# Mutating a minibinder against a phage major tail tube protein

The target is a phage major tail tube protein.

Target sequence: MKVDNGTLNFRVYEDAVVFYGMAEVALPEVSMLAEEVKGGGIAGAFSGVFIGHTEAMSTTLNFRSVTADVTRLMEPRNHQIQLLASQQMWDSAAGEFKEVAVKHLLTGTPSKYSPGKLAPASPTETTIELAVTYFATFIDGVKKMEIDPINCIFFMNGKDWLAQTRRNIGM

Starting binder sequence: GDDEEERRRRRRRFRRFLRRQLKRLEKALPSLKEEMKKGGFDDPEDAKIFKMIIDFFNGQRNQYAEILRRQEEQ

A model of the two together, with the target as the first chain:
């Protein structure tokens, strides 16, 4: 049984403007990395884990209703999204949960819009899917992950896996 | 009318954006694949991770190609 857990609160922004009415965010397929950070010491849990999926990165943003924020996300352009969250993490050395600041940066392009249902006294459950081309995670201000296929960046726990490749192709 | 023209203009801009992103991904992928083929990884786990990175980038390219294909069916 999975216990609903460590996210105390979150806010999502584009260009310093908060999105209102957002119910949840499904982060890209590297979400298992975030769960490992929750389940152990921050440095140790993040090390060496990579999801063995071949699918592209995407994120789903769920809104309680159709708002101007939803239509803004459907504009055909790159959207630079910041997710700021406060999460509880188990600290094995201290034997207690500690609150950490988690920041996710995503750049994405709208790829799917599900307007949901229009029914009296029901939330619309409107969703937008973004095709994500940039995904980075910071924990207490320290970069733990950065993935940018367009600029040939794959950074994980202090290792820049593609540094030589960028040099080889003049980047 | 004006609404129809504006919608067509937005779609053209979006398709141009998608083609540009595809071009960038297609520039990077051959170099990544060449690096994998050369091998020379001291740790076998590094080779596995590098392959997963390439598969990840291919997935991103395929996603953008799919979105572009849908847009061109309009």
């Amino acid at each position: 049984m999975k216990v609903d857990n460590g996210t105390l609160n979150f806010r999502v922004y584009e260009d310093a403007v908060v999105f209102y009415g957002m119910a949840e965010v499904a982060l890209p397929e590297v979400s298992m990395l975030a769960e490992e950070v929750k389940g152990g010491g921050i440095a140790g849990a993040f090390s060496g884990v990579f999801i063995g999926h071949t699918e592209a990165m995407s994120t789903t943003l769920n809104f309680r209703s159709v708002t101007a924020d939803v239509t803004r996300l459907m504009e055909p352009r790159n959207h630079q999204i910041q997710l700021l969250a406060s999460q509880q993490m188990w600290d094995s050395a201290a034997g207690e949960f500690k609150e950490v600041a988690v920041k996710h940066l995503l750049t994405g392009t709208p790829s799917k819009y599900s307007p949901g249902k229009l029914a009296p006294a029901s939330p619309t459950e409107t969703t937008i899917e973004l095709a994500v081309t940039y995904f980075a995670t910071f924990i207490d201000g320290v970069k733990k992950m950065e993935i940018d296929p367009i600029n040939c960046i794959f950074f994980m726990n202090g290792k820049d896996w593609l540094a030589q490749t960028r040099r080889n192709i003049g980047m | 009318g004006d609404d129809e023209e504006e919608r067509r203009r937005r779609r053209r801009r979006f398709r141009r954006f998608l083609r540009r992103q595809l071009k960038r991904l297609e520039k990077a992928l051959p170099s990544l694949k060449e690096e994998m083929k050369k091998g020379g990884f001291d740790d076998p786990e590094d080779a596995k991770i590098f392959k997963m990175i390439i598969d990840f980038f291919n997935g991103q390219r395929n996603q953008y190609a799919e979105i572009l294909r849908r847009q061109e069916e309009q």

All structures and binding outcomes here are computational predictions, not assay results.

## Step 1

Problem: F57V+R10T+Q63N shortens three binder side chains, across both helices. The starting design has no reliable placement on the target, so its contacts are unknown. Is predicted affinity enhanced?

Solution: No, diminished. Lost hydrophobic bulk may matter, but no single mutation can be blamed. The starting sequence remains the working design.

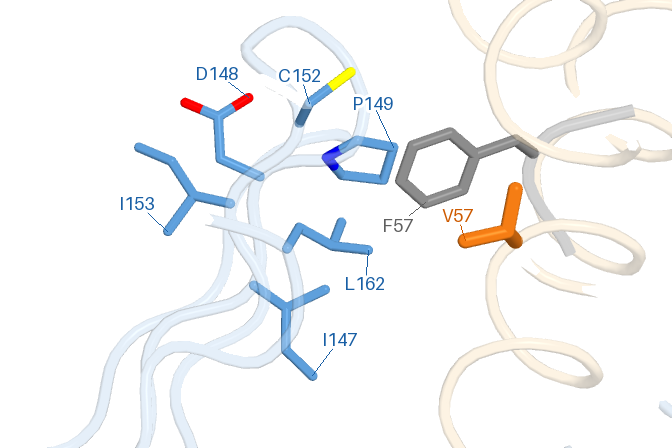
F57V near target Ile147, Pro149 and Leu162, with the old side chain gray, the new one orange and target residues blue. Dashes in these pictures mark polar contacts in a single prediction; the description keeps to bonds found in a majority of the models.

## Step 2

Problem: E35T removes a negative charge from binder helix 1. Report the expected binding outcome.

Solution: Likely comparable to the working design. Placement stays uncertain, and the mutation is not kept.

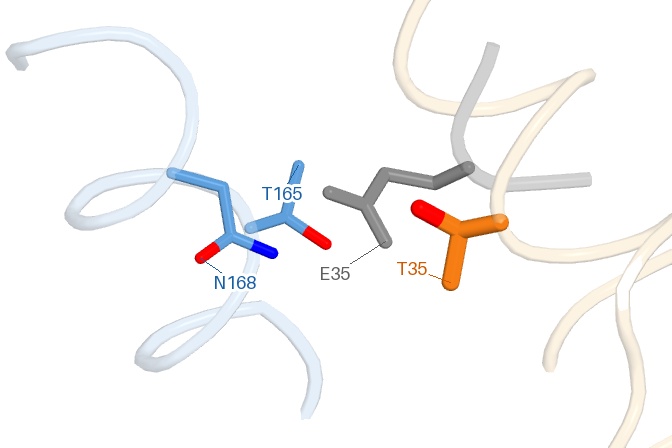
E35T near target Thr165 and Asn168.

## Step 3

Problem: F57L replaces an aromatic ring on binder helix 2 with a smaller aliphatic group. How does predicted binding change?

Solution: It erodes, so Phe57 stays. Both variants that shrink this residue fare worse, suggesting that its bulk is useful.

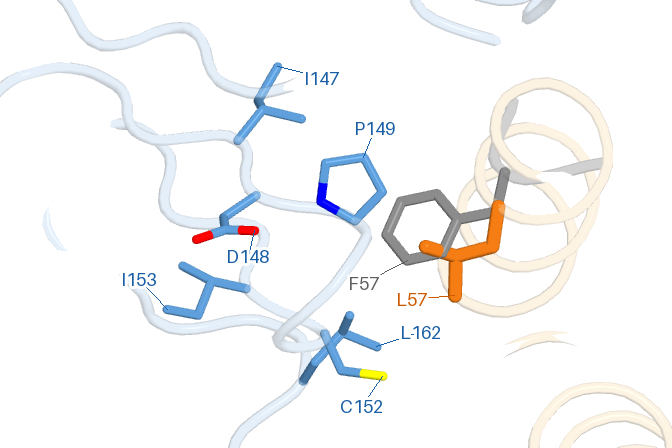
F57L near target Ile147, Pro149 and Leu162.

## Step 4

Problem: L25Y puts a larger, hydroxyl-bearing ring on binder helix 1. Predict the effect on complex formation.

Solution: It is predicted to be disfavoured, and Leu25 stays. Tyrosine may be too bulky, though no dependable contacts confirm this.

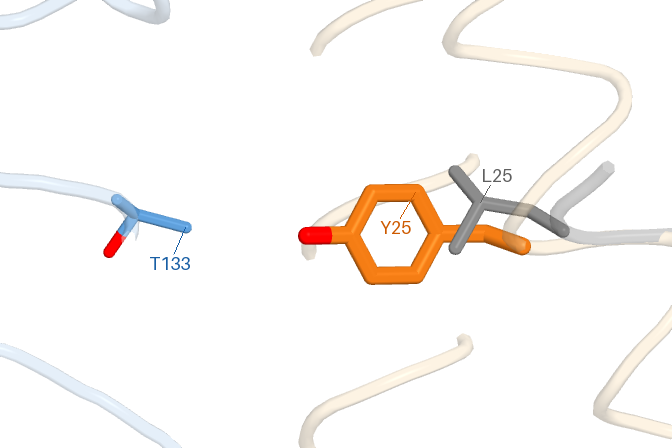
L25Y near target Thr133, with the old binder overlaid on the new pose.

## Step 5

Problem: E35D shortens binder Glu35 while preserving its charge. Does the variant show enhanced predicted affinity?

Solution: No, comparable. The binder still lacks a settled position, and Glu35 stays.

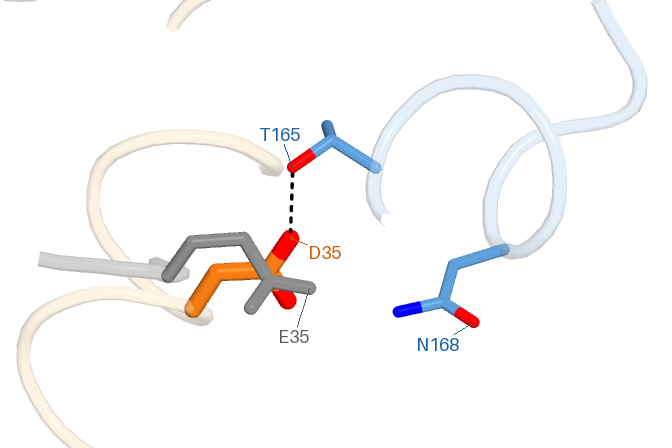
E35D near target Thr165 and Asn168.

## Step 6

Problem: F50Y adds a hydroxyl to a ring on binder helix 2. What binding outcome is expected?

Solution: Likely similar to the working design, with no trustworthy contacts to interpret. Phe50 stays.

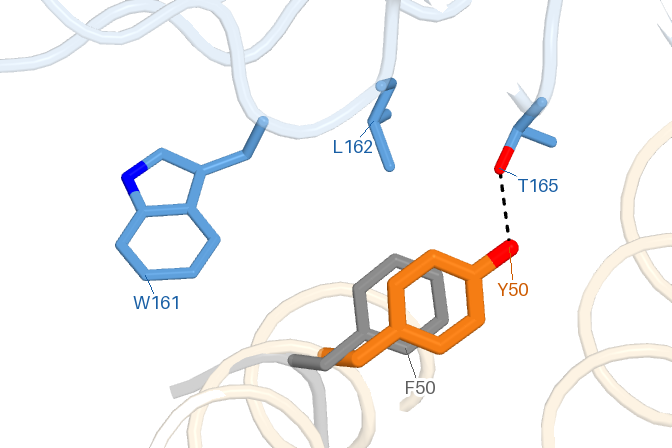
F50Y near target Trp161, Leu162 and Thr165.

## Step 7

Problem: S31A removes a hydroxyl from helix 1 of the still unplaced binder. Explain briefly how predicted binding changes.

Solution: It improves, and S31A is kept. The binder now docks in a defined position, with Ala31 against target Ile169. Alanine favours helices and probably suits this nonpolar neighbour better than serine.

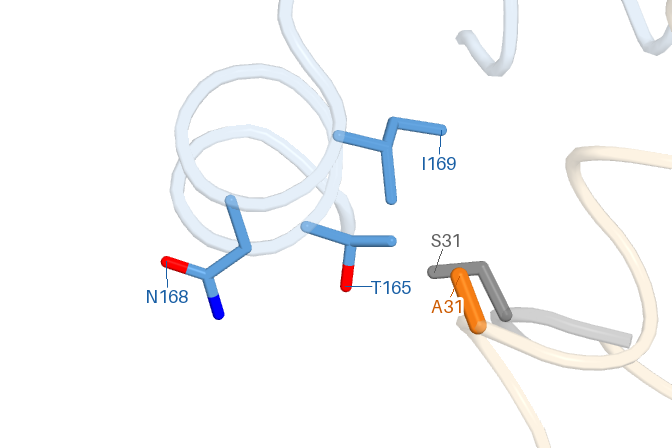
S31A near target Thr165, Asn168 and Ile169.

## Step 8

Problem: Binder Phe14, on helix 1, rests against target Pro76, Arg77 and Thr109. Predict the effect of F14H on complex formation.

Solution: It is predicted to be favoured, and F14H is kept. Histidine retains those contacts and adds a hydrogen bond to Thr109, which plausibly explains the gain. Binder Gln60 and Tyr64 also gain hydrogen bonds to the target backbone at Glu55 and Val132, respectively.

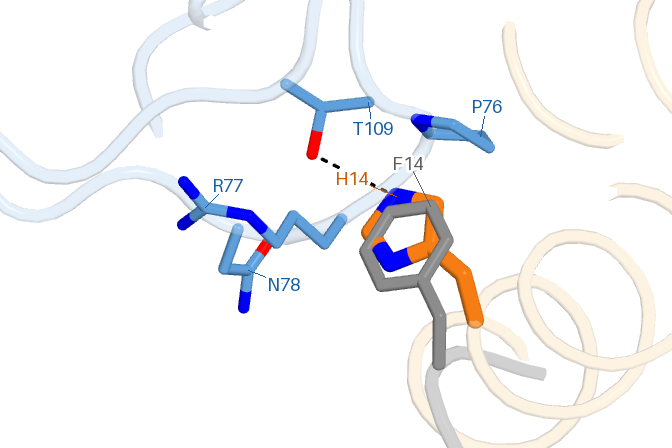
F14H near target Pro76, Arg77 and Thr109.

## Step 9

Problem: Binder Asp46, on helix 2, forms a salt bridge with target Lys159 and contacts Trp161. Does D46L enhance predicted affinity?

Solution: No, it is greatly diminished, and Asp46 stays. The variant no longer docks reliably, probably because leucine cannot pair with the lysine's charge.

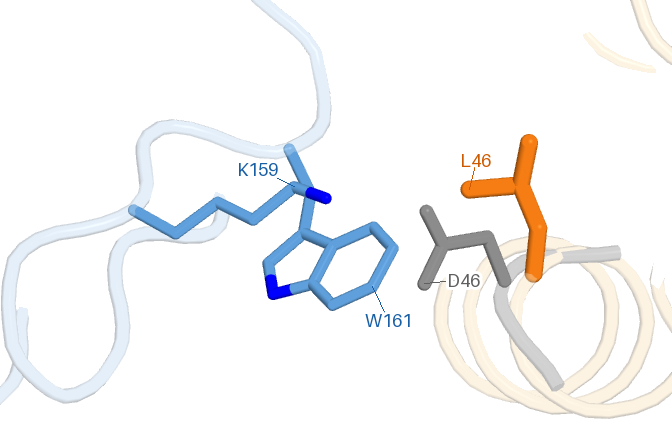
D46L overlaid on the earlier pose, near target Lys159 and Trp161.

## Step 10

Problem: Binder Leu25 contacts target Pro149, Ala28 grazes target Cys152 and Met171, and Gln71 grazes target Thr109 and Pro110. Report the expected binding outcome of L25M+A28N+Q71N.

Solution: Likely severely impaired, so the set is discarded. The defined placement disappears, and this variant alone cannot show which mutation is responsible.

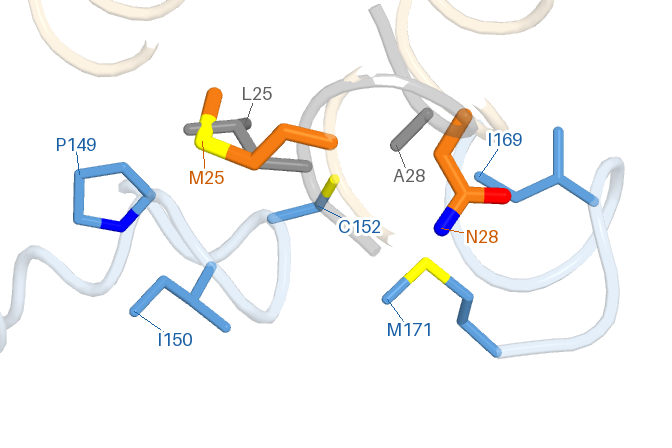
L25M+A28N overlaid on the earlier pose, near target Pro149, Ile150, Cys152 and Met171.

## Step 11

Problem: Binder Ala31 sits against target Ile169. How does A31K change predicted binding?

Solution: It erodes sharply, and Ala31 stays. Docking becomes uncertain, as it is with serine here. A long, charged side chain probably fits this nonpolar contact poorly.

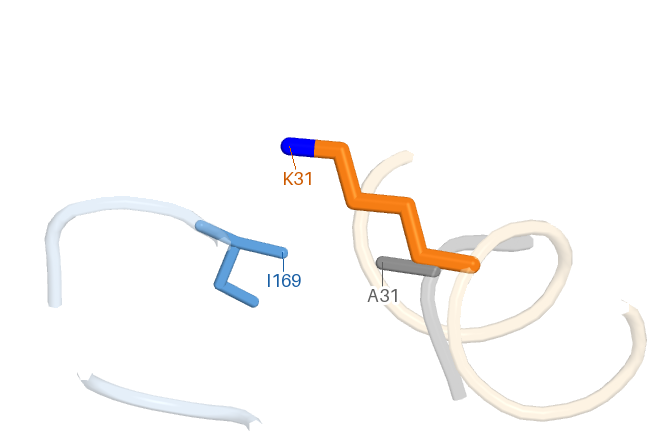
A31K overlaid on the earlier pose, near target Ile169.

## Step 12

Problem: Binder Glu35 contacts target Thr165 and hydrogen-bonds to Asn168, while binder Leu25 and Ala28 sit as in step 10. Predict the effect of L25M+A28N+E35Q on complex formation.

Solution: It is predicted to be favoured, and all three are kept. Met25 meets target Ile150. Asn28 hydrogen-bonds to that residue's backbone and lies against target Cys152 and Met171, while Gln35 preserves glutamate's contacts without the charge. Binder Gln60 switches its backbone partner from target Glu55 to Val132, and binder Tyr64 loses its Val132 bond and Ile150 contact.

The contrast with step 10 could reflect harm from Q71N, help from E35Q, or both.

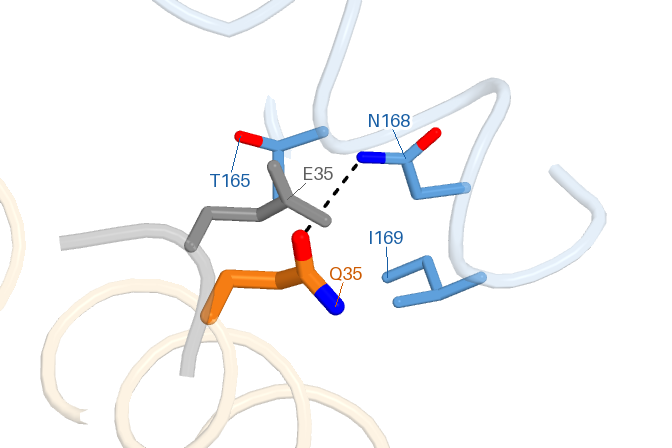
E35Q near target Thr165, Asn168 and Ile169.

## Step 13

Problem: Binder Gln35 hydrogen-bonds to target Asn168, Met52 contacts target Met32 and Leu33, and Ile53 contacts target Phe154, Trp161 and Leu162. Does Q35R+M52D+I53L enhance predicted affinity?

Solution: No, it is greatly diminished, and none is kept. Reliable docking is lost. Placing aspartate against a hydrophobic patch is a plausible cause, but either other mutation could contribute.

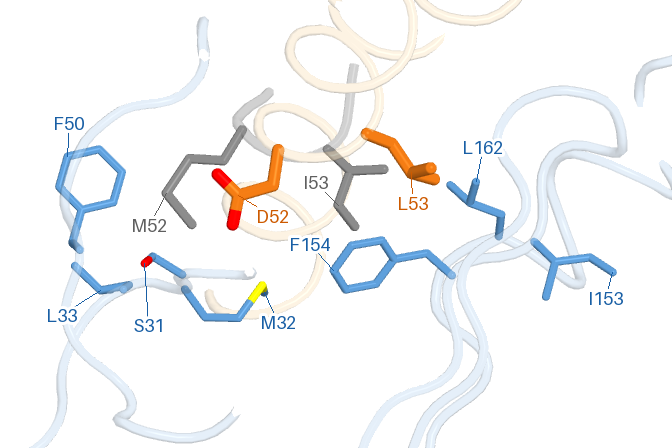
M52D+I53L overlaid on the earlier pose, near target Met32, Leu33, Phe154 and Leu162.

## Step 14

Problem: Binder His14 contacts target Pro76 and Arg77 and hydrogen-bonds to Thr109. Report the expected binding outcome of H14M.

Solution: Likely impaired, so His14 stays. Methionine touches Pro76 and Thr109 but loses the Arg77 contact and the hydrogen bond. With step 8, this suggests that the site prefers a polar ring.

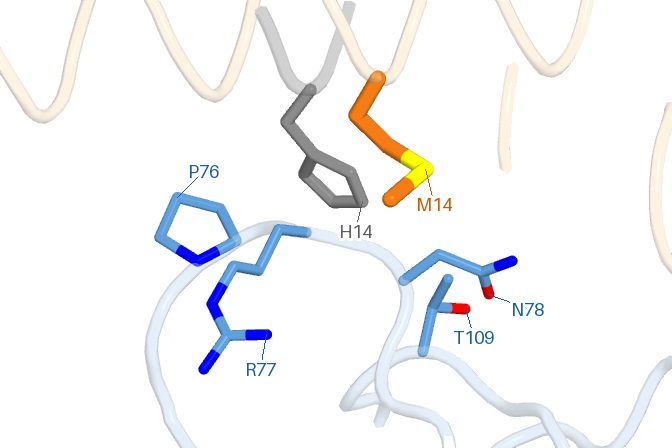
H14M near target Pro76, Arg77 and Thr109.

## Step 15

Problem: Binder Glu45, on helix 2, lies near the like-charged target Glu35. Explain briefly how E45D changes predicted binding.

Solution: It erodes sharply, and Glu45 stays. Aspartate only brushes target Val37 and Lys38. The contacts do not explain so large a loss.

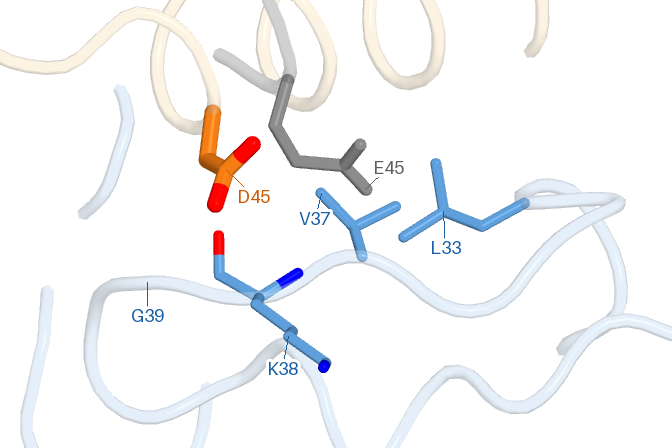
E45D near target Val37 and Lys38.

## Step 16

Problem: Binder Arg24 contacts target Ile150 and hydrogen-bonds to Asn151, and binder Met52 contacts target Met32 and Leu33. Binder Gln60 lies against target Ala56, Met57 and Pro149, bonding to the backbone of Met57 and Val132. Predict the effect of R24K+M52L+Q60S on complex formation.

Solution: It is predicted to be essentially unaffected, and the set is not kept. Lys24 preserves arginine's contacts, Leu52 has no lasting partner, and Ser60 retains only target Pro149. The lost contacts may be dispensable, or the mutations may offset one another.

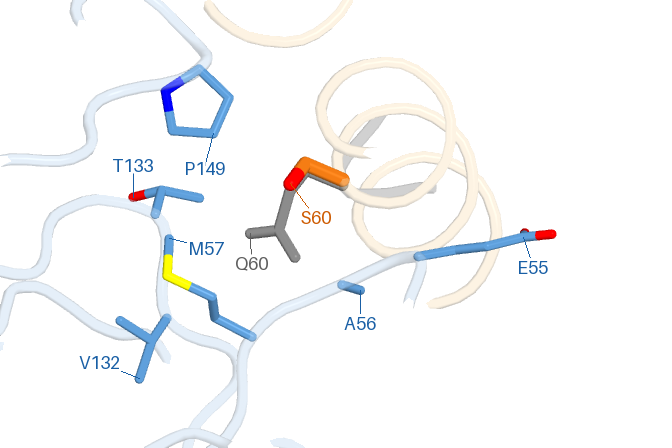
Q60S near target Ala56, Met57, Val132 and Pro149.

## Step 17

Problem: Binder Ile67, on helix 2, rests on target Ser111. Does I67V enhance predicted affinity?

Solution: Yes, enhanced, and I67V is kept. Valine only skims target Thr109, Ser111 and Ala131. It may ease crowding against these strands, although the contacts give no clear explanation.

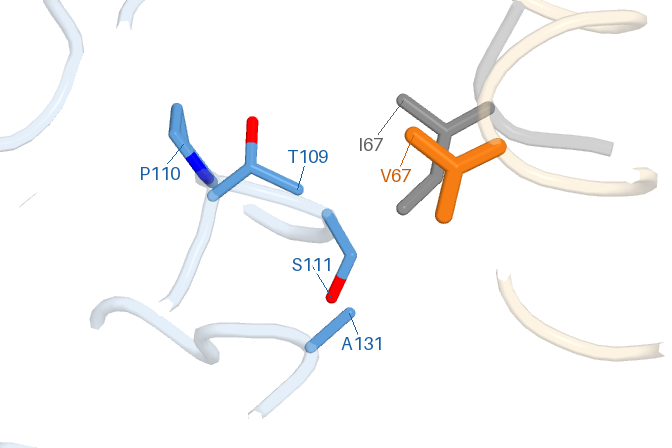
I67V near target Thr109, Ser111 and Ala131.

## Step 18

Problem: Binder Leu32, on helix 1, contacts target Cys152. What binding outcome is expected for L32M?

Solution: Likely improved, and L32M is kept. Methionine reaches target Leu162. Binder Met25 gains contacts with target Thr133 and Pro149, and binder Asn28 adds a hydrogen bond to the Pro149 backbone, while binder Phe57 loses target Cys152. The longer, flexible side chain may let helix 1 settle more snugly.

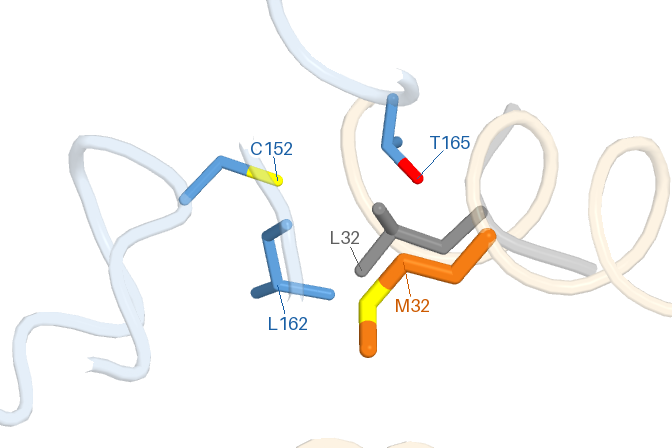
L32M near target Cys152, Leu162 and Thr165.

## The resulting design

The best design carries F14H+L25M+A28N+S31A+L32M+E35Q+I67V. It is predicted to bind far better than the start, with a confidently modelled interface.

Final sequence: GDDEEERRRRRRRHRRFLRRQLKRMEKNLPAMKEQMKKGGFDDPEDAKIFKMIIDFFNGQRNQYAEVLRRQEEQ

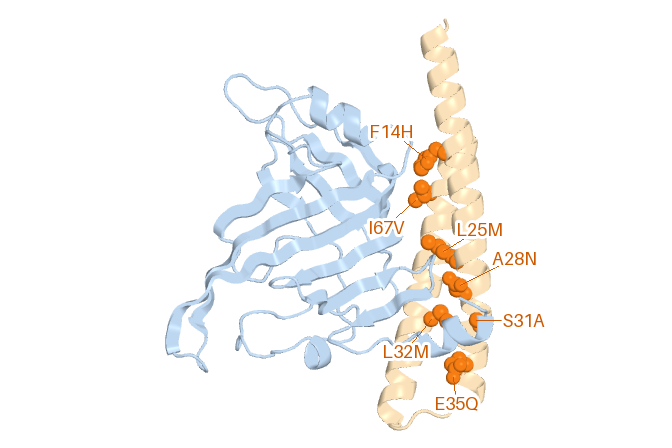
The final complex, with the target pale blue, the binder pale orange and side chains that differ from the start as orange spheres.

## What this target wants

On binder helix 1, the predictions favour a hydrogen-bonding ring at 14 for target Thr109, a small nonpolar residue at 31 for target Ile169, and a flexible hydrophobe at 32 for target Leu162. Binder Met25 and Asn28 engage the target's Pro149–Ile150 loop, and Gln35 bonds to target Asn168, though these three are supported only as a group.

On binder helix 2, they favour aspartate at 46 for target Lys159 and the compact valine at 67. Binder Phe50, Ile53, Phe56 and Phe57 together cover a hydrophobic surface that includes target Ile147, Phe154, Trp161 and Leu162.

The predictions argue against shrinking binder Phe57, shortening Glu45, or making His14 or Asp46 nonpolar. They also disfavour tyrosine at 25, lysine at 31 and, less certainly, a negative charge at 52.